# Shaping a minibinder against ribosomal RNA large subunit methyltransferase H

The target, from Myxococcota, has this sequence: MRLRLLAVGKLKQAGLEALVDDYRKRSRALLPIELQWLRDMDGLRAKSPAGSRGSGPRRRVVLDERGQQIDSEALAGWLGSWRDQGVREVDFLIGDAHGFTPADREGADRVLALSKLTLPHRLAQVLLVEQLYRAGTILAGHPYHHR

The starting binder has 94 residues: HKKMTFEELVEFAEDFLDYLENDEKIYKDFKELYDFLKAFIEQMKEAKSKSKEEAKSYARILLRLVRIFLHLFPDDEKIKEKYEEIEEFVEEMQ

Folding the sequences together gives this model.
């Protein structure tokens, strides 16, 4: 099962890019994380269209402060359950500064809140990739080590 | 190494924010992260959290924020000290 992080807007900070790349490298043996930057919300929706909810090889997670705030174990539970169901790809969508519509949220398999505060899009990317790495270590039974 | 109370967690976060503001390299280059941390501390104060689960949730978010700065500035002794302090606190809350 592969994870896709789909974000409107590049990180545009070398230190943050290196940090994200380090987590992605460490995740290759756990749950591979693909990162793709899209130009706008239309491009994001076209890359991960909503019409596959609850069936087929793909799941969609929308990141929005109105979503469910969960810990790393609960996130690993989502990913583990989907992998057991034969899901091949899980998309995590990070929108622009205007965010997602009610229709976007309703069309998602899950709506995830990294924080109840609105996150800057660059911080959301960094926090998400770290959470996905932790979830991967939990599913593998591998303790997460800081540093 | 005493258990950190929620009030001490707020003080930790405020001390870290103040350190970031006083370092022009960090503050100017990462103002977006600084502004988020400031808003997050205000949320903590307004919540007046008394539950162990809420305090643990705030502490884990702080740990992640400090870790971002530690990765950006791996040789900064103050950030390293702050990271070790919050990491111990999160472990003790289990």
């Amino acid at each position: 099962m592969r994870l896709r992080l789909l974000a409107v807007g590049k990180l545009k900070q070398a230190g943050l890019e290196a940090l994200v790349d380090d987590y992605r490298k460490r995740s290759r043996a756990l749950l591979p994380i693909e990162l793709q930057w899209l130009r706008d919300m239309d491009g994001l929706r076209a890359k991960s269209p909503a019409g596959s909810r609850g069936s087929g090889p793909r799941r969609r997670v929308v990141l929005d402060e109105r979503g469910q705030q969960i810990d790393s174990e609960a996130l690993a539970g989502w990913l583990g359950s989907w992998r057991d169901q034969g899901v091949r790809e899980v998309d995590f969508l990070i929108g622009d500064a205007h965010g997602f519509t009610p229709a976007d949220r309703e069309g998602a398999d899950r709506v995830l809140a990294l924080s109840k505060l609105t996150l800057p899009h660059r911080l959301a990317q960094v926090l998400l990739v770290e959470q996905l790495y932790r979830a991967g270590t939990i599913l593998a039974g591998h303790p997460y080590h800081h540093r | 190494h005493k258990k950190m109370t929620f009030e001490e967690l707020v003080e930790f976060a405020e001390d870290f924010l103040d350190y970031l503001e006083n370092d022009e390299k960090i503050y100017k280059d990462f103002k977006e992260l600084y502004d988020f941390l400031k808003a997050f501390i205000e949320q903590m104060k307004e919540a007046k959290s008394k539950s162990k689960e809420e305090a643990k949730s705030y502490a884990r978010i702080l740990l992640r924020l400090v870790r971002i700065f530690l990765h950006l500035f791996p040789d900064d002794e103050k950030i390293k000290e702050k990271y070790e302090e919050i990491e111990e606190f999160v472990e003790e809350m289990q």

The target site combines a greasy stretch (Leu117, Leu119, Pro120, Leu123, Val126, Leu127) with a neighbouring helix carrying Leu16, Leu19 and Tyr23. Polar residues such as Arg122, Glu130 and Gln131 border it, and the binder meets it mainly through its second and third helices. All structures and outcomes here are computed rather than measured, so real binding may differ. Every change is to the binder, and each trial starts from the running best.

## 1. Positions 64 and 67

What is your call on R64Y + R67L: keep, cut or indifferent? Cut; predicted binding worsens.

On the binder's third helix, Arg64 forms a salt bridge with target Glu130 and a hydrogen bond with Gln131, while Arg67 grazes Tyr23 and the target's tail. The variant has no reliable placement. A rigid ring and a short hydrocarbon may suit this polar edge poorly, though their effects cannot be separated.

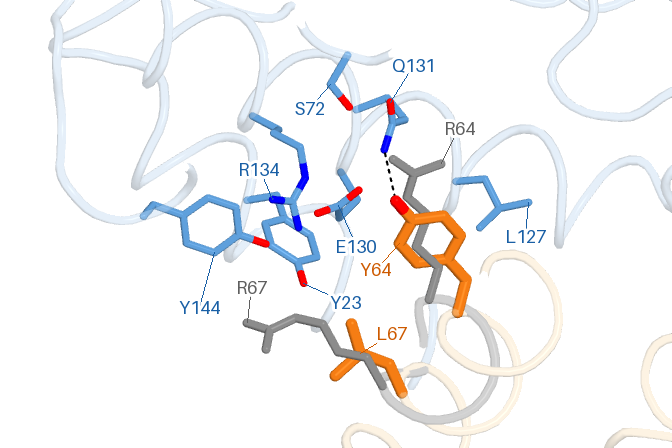
R64Y + R67L near target Tyr23, Glu130 and Gln131, with old side chains gray, new ones orange and target residues blue. In every panel, a dashed line is a polar contact in that particular model; a bond that most other predictions lack is treated as absent in the text.

## 2. Positions 43 and 68

Does Q43R + I68Q tend to improve or spoil binding? It is predicted to improve it, and becomes the running best.

On the second helix, Gln43 rests against target Leu117, whereas Arg43 hydrogen-bonds to the backbone of Thr118. Ile68 touches target Val126 and Leu127; Gln68 keeps Val126, reaches Leu19 and Tyr23, and hydrogen-bonds to Tyr23 and Glu130. Its amide plausibly satisfies polar groups that isoleucine cannot. The binder also shifts, bringing its Ser57 and Tyr58 onto target Leu117, so the gain may have several sources.

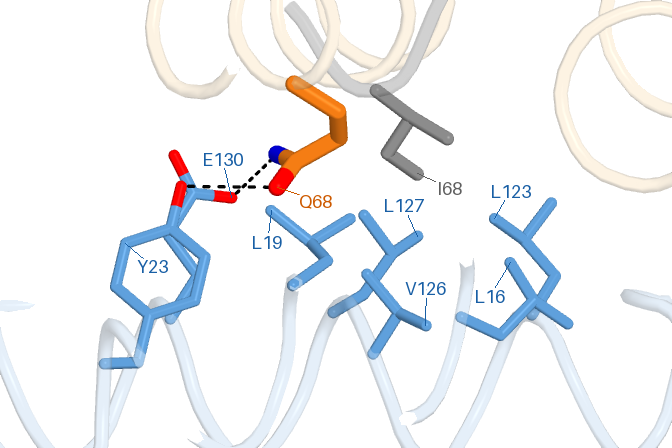
I68Q among target Leu19, Tyr23, Val126 and Glu130.

## 3. Positions 29 and 70

Would you expect D29G + L70P to destabilise the complex? Yes, the prediction is far worse.

Binder Asp29 only brushes target Gln13 and Gly15, and Leu70 lies against Arg147. With the changes, the binder cannot be placed with confidence. Both positions are helical, so the likelier problem is the fold: glycine loosens a helix, and proline breaks its backbone hydrogen bonding.

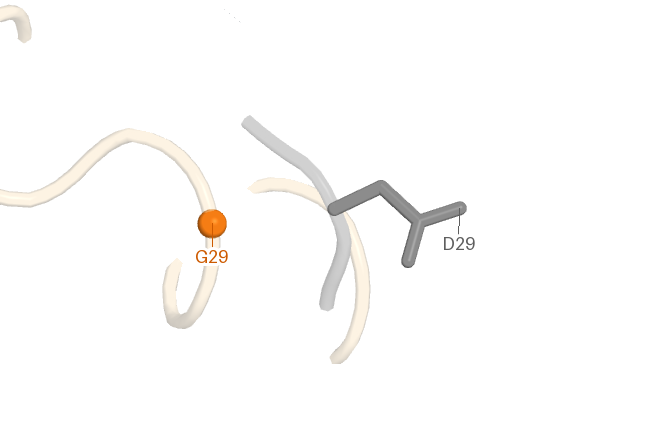
D29G, with no target residue near enough to draw.

## 4. Positions 64 and 71

Is R64M + H71F worse at binding than the running best? No, it is modelled as better, and both changes carry forward.

Met64 gives up arginine's salt bridge to target Glu130 and hydrogen bond to the Leu127 backbone, and lies along Leu127 and Gln131. Phe71 loses histidine's hydrogen bond to target Asp22 but covers Leu19, Asp22, Tyr23 and Arg26. Together, the added nonpolar coverage seems to outweigh the lost polar bonds.

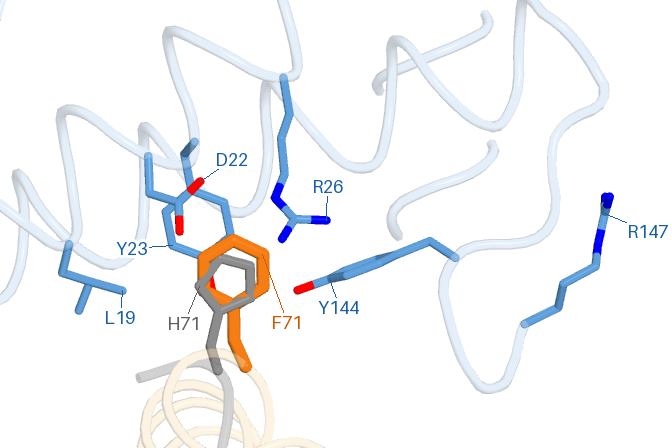
H71F beside target Leu19, Asp22, Tyr23 and Arg26.

## 5. Positions 33, 71 and 72

Is there any binding penalty from L33M + F71L + L72W? Yes, a large one is predicted.

The binder docks differently. Its residue 33 moves from target Leu16 to Leu123 and Leu127, residue 72 leaves Leu19 for Leu117 and Leu119, and Leu71 holds none of the phenylalanine's contacts. Removing one ring and adding a bulkier one next door may spoil the fit against the target's Leu19 helix.

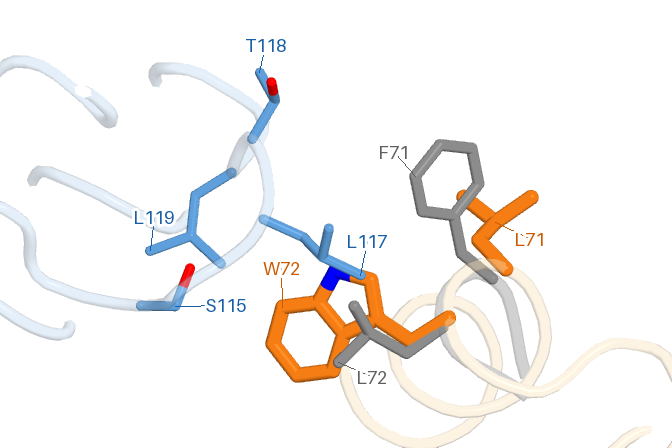
F71L + L72W near target Leu117 and Leu119, with the old binder laid onto the new pose.

## 6. Positions 60 and 64

Should we keep R60Q + M64I, cut it or shrug? Cut it; computed binding falls sharply.

Binder Arg60 leans on target Gln69, and Met64 spans Leu127 and Gln131. The variant finds no dependable binding position. Arginine and methionine, both accepted at 64, are long and flexible, so a short, branched isoleucine may fail to reach. The shortening at 60 could matter too.

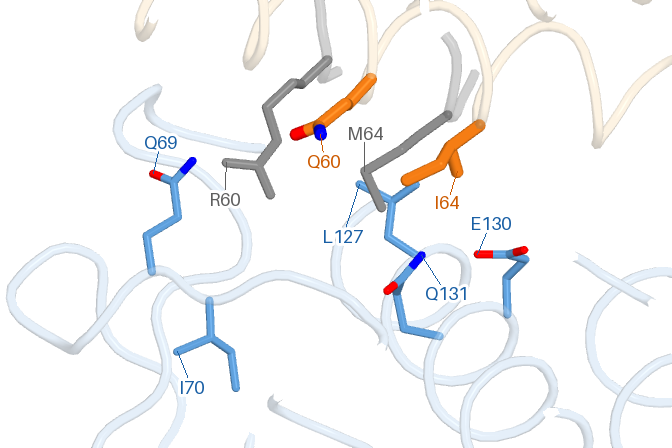
R60Q + M64I facing target Gln69, Leu127 and Gln131.

## 7. Position 87

Will E87R help or harm binding? The prediction says it helps, making this the running best.

On the binder's fourth helix, Glu87 touches target His146, while Arg87 merely skims Arg147. Elsewhere, binder Arg67 settles against target Arg134. This single change earns the credit, but the contacts do not explain why, since both pairings bring positive charges together.

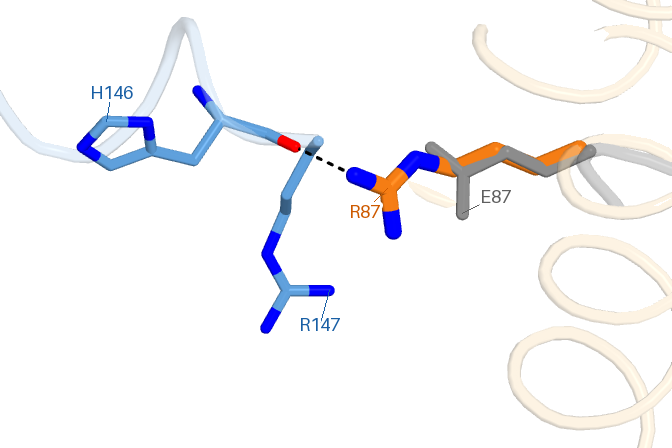
E87R near target His146 and Arg147.

## 8. Positions 30, 36 and 87

Is F30L + F36V + R87Q likely to unsettle the complex? Yes, it is predicted to be much less stable.

Binder Phe30 sits over target Gly15, Phe36 covers Pro120, Arg122 and Leu123, and Arg87 is peripheral. No trustworthy arrangement emerges for the variant. Valine probably cannot fill the space under the Phe36 ring, although the variant also shrinks residue 30 and removes the helpful arginine.

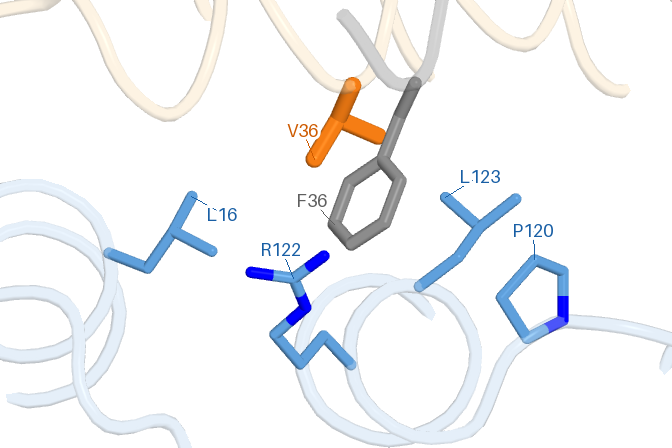
F36V opposite target Pro120, Arg122 and Leu123.

## 9. Positions 2, 32 and 60

Does K2V + E32D + R60L bind less well than the running best? Yes, far less well in the model.

Binder residue 2, in a loop, stays off the interface. Asp32 keeps glutamate's contacts with target Gln13 and Leu16 but lacks its salt bridge to Arg122. Leu60 loses arginine's light touch on target Gln69, and binder Phe36 slips off Pro120. These modest losses do not clearly explain so large a drop.

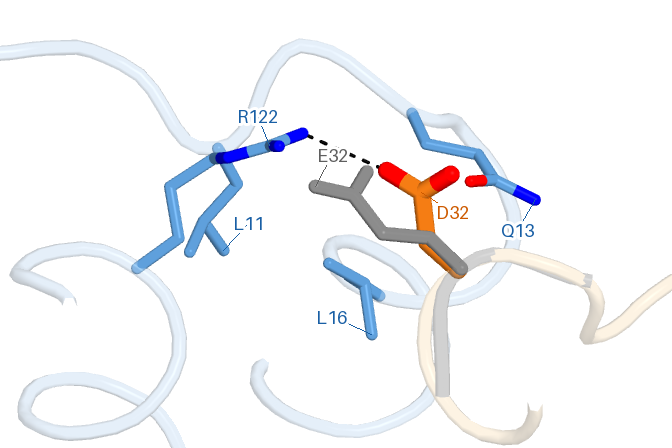
E32D near target Gln13, Leu16 and Arg122.

## 10. Positions 32 and 36

Does E32R + F36I cost any affinity? Yes, the predicted cost is heavy.

The model cannot settle on a complex. Arginine at 32 would put a positive charge where glutamate pairs with target Arg122, and isoleucine at 36 removes the broad ring over Pro120 and Leu123. Either could be responsible, but both variants that shrink Phe36 fare badly.

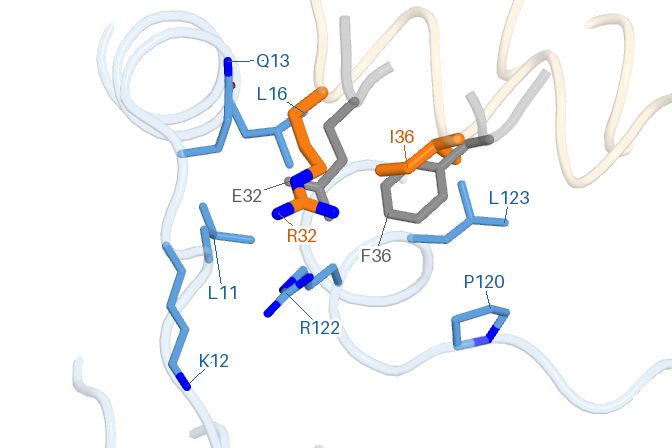
E32R + F36I near target Gln13, Pro120, Arg122 and Leu123.

## 11. Positions 32, 61 and 83

Keep, cut or indifferent on E32Q + I61V + Y83G? Keep; predicted binding improves, and all three carry forward.

Gln32 retains target Gln13 and Leu16 without the salt bridge, so that bridge appears dispensable. Val61 keeps isoleucine's contact with target Leu119 but drops Ser115, and Gly83 gives up tyrosine's contact with Arg147. Meanwhile, binder Arg67 hydrogen-bonds to the Arg147 backbone and Gln68 reaches Leu127. Trimming side chains may let the third helix seat better, though no change is tested alone.

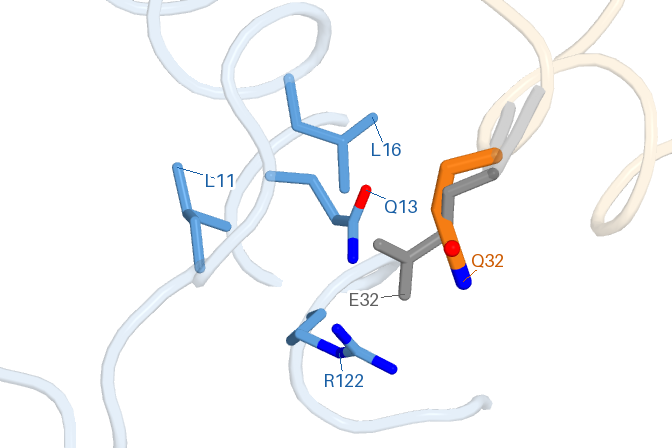
E32Q beside target Gln13, Leu16 and Arg122.

## 12. Positions 32, 57 and 58

Does Q32D + S57N + Y58H improve binding or spoil it? The model suggests neither, so the running best stands.

Asp32 keeps target Gln13 and Leu16 and adds a salt bridge to Arg122, while binder Asp29 gains a backbone hydrogen bond to Gln13. Asn57 and His58 touch target Leu117 just as serine and tyrosine do. The new polar bonds may only repay the water they displace. Aspartate is tolerated here, which argues against blaming it alone in trial 9.

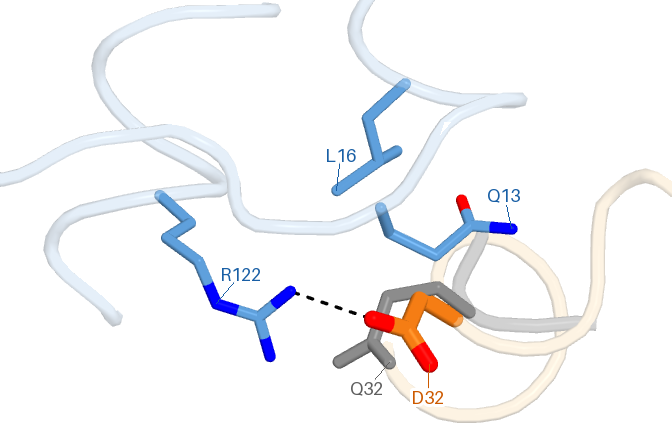
Q32D with target Gln13, Leu16 and Arg122.

## 13. Positions 32 and 57

Would Q32D + S57N weaken the complex? No, its predicted stability stays about the same, and the pair is not adopted.

Asp32 again bridges to target Arg122, and Asn57 adds a hydrogen bond to Gln69 while staying on Leu117. The result resembles trial 12, suggesting that tyrosine and histidine serve about equally at binder position 58.

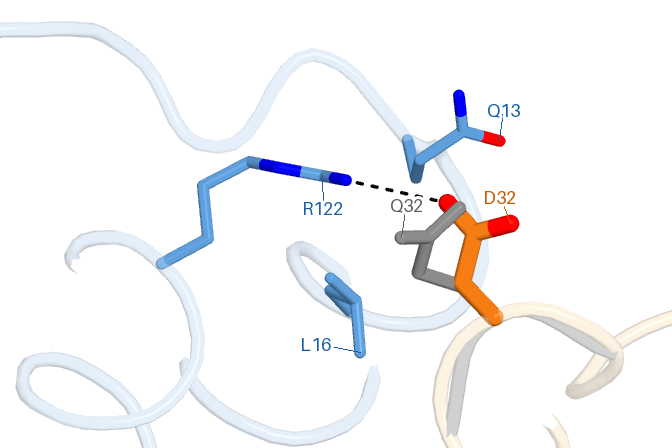
Q32D facing target Gln13, Leu16 and Arg122.

## 14. Positions 57, 58 and 66

Is S57N + Y58H + V66I a poorer binder than the running best? No, they are predicted to be comparable, and the running best remains.

Binder residues 57 and 58 still meet target Leu117, and neither valine nor isoleucine at 66 engages the target. Binder Met64 loses target Gln131 at no evident cost. Little changes in what is covered, which may explain the level result.

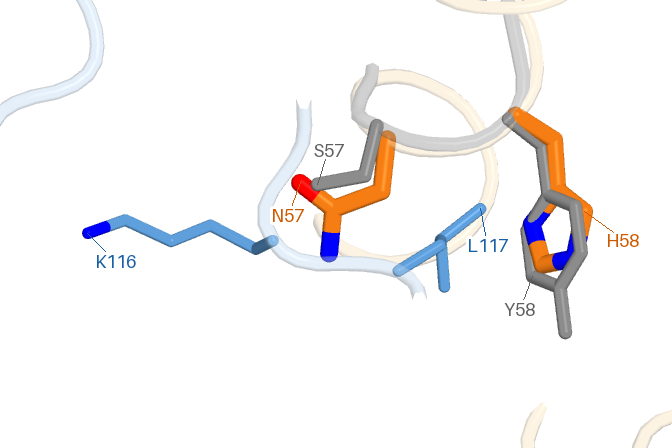
S57N + Y58H beside target Lys116 and Leu117.

## 15. Positions 32, 41 and 57

Is there a penalty for Q32D + I41V + S57N? None is predicted, and no bonus either, so these changes are left behind.

Asp32 pairs with target Arg122 and Asn57 with Gln69, as in trial 13. The only addition, I41V, removes one carbon from a second-helix residue that has no lasting contact with the target, and it appears neutral.

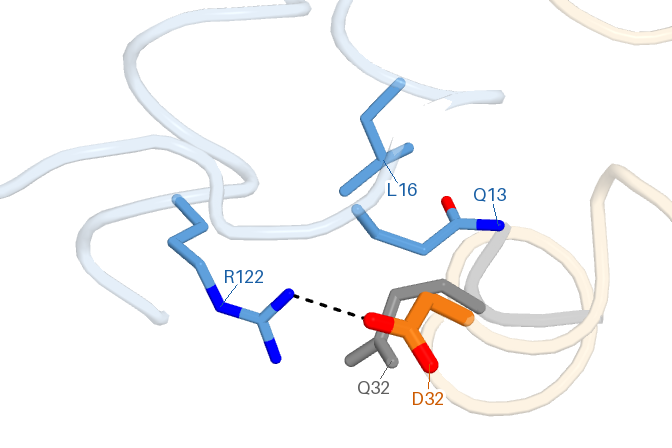
Q32D next to target Gln13, Leu16 and Arg122.

## What this target wants

The best design overall comes from trial 11: HKKMTFEELVEFAEDFLDYLENDEKIYKDFKQLYDFLKAFIERMKEAKSKSKEEAKSYARVLLMLVRQFLFLFPDDEKIKEKGEEIREFVEEMQ

It carries E32Q + Q43R + I61V + R64M + I68Q + H71F + Y83G + E87R. Its interface is modelled with confidence, and its predicted binding is far better than the starting binder's.

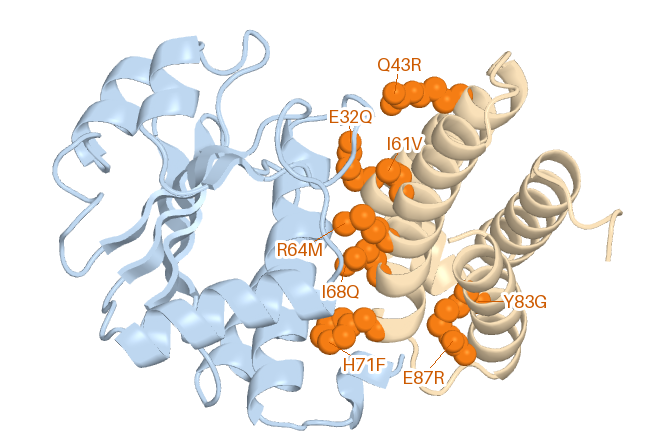
The final complex, with the target pale blue, the binder pale orange and side chains that differ from the start as orange spheres.

The predictions favor a nonpolar centre. Binder Phe40, Val61 and Leu65 cover target Leu117, Leu119 and Leu123, while Leu33 and Leu72 meet Leu16 and Leu19. Broad rings appear to suit binder position 36, over target Pro120 and Leu123, and position 71, over Leu19 and Tyr23. Position 64 seems to want a long, flexible chain such as methionine along target Leu127.

Polar groups are favored in particular places: binder Gln68 bonding to target Tyr23, and Arg43 and Arg67 reaching the target's backbone. Arginine at 87 helps for unclear reasons. Binder positions 57 and 58 tolerate some variation, and 32 accepts glutamine or an acid, with no clear reward for a salt bridge to target Arg122.

Most of the cautions come from combined changes, so they are tentative. The predictions argue against shrinking binder Phe36 or Phe71, replacing Arg60, and placing tyrosine or isoleucine at 64, tryptophan at 72 or arginine at 32. They also discourage glycine or proline in the two helices that carry the interface.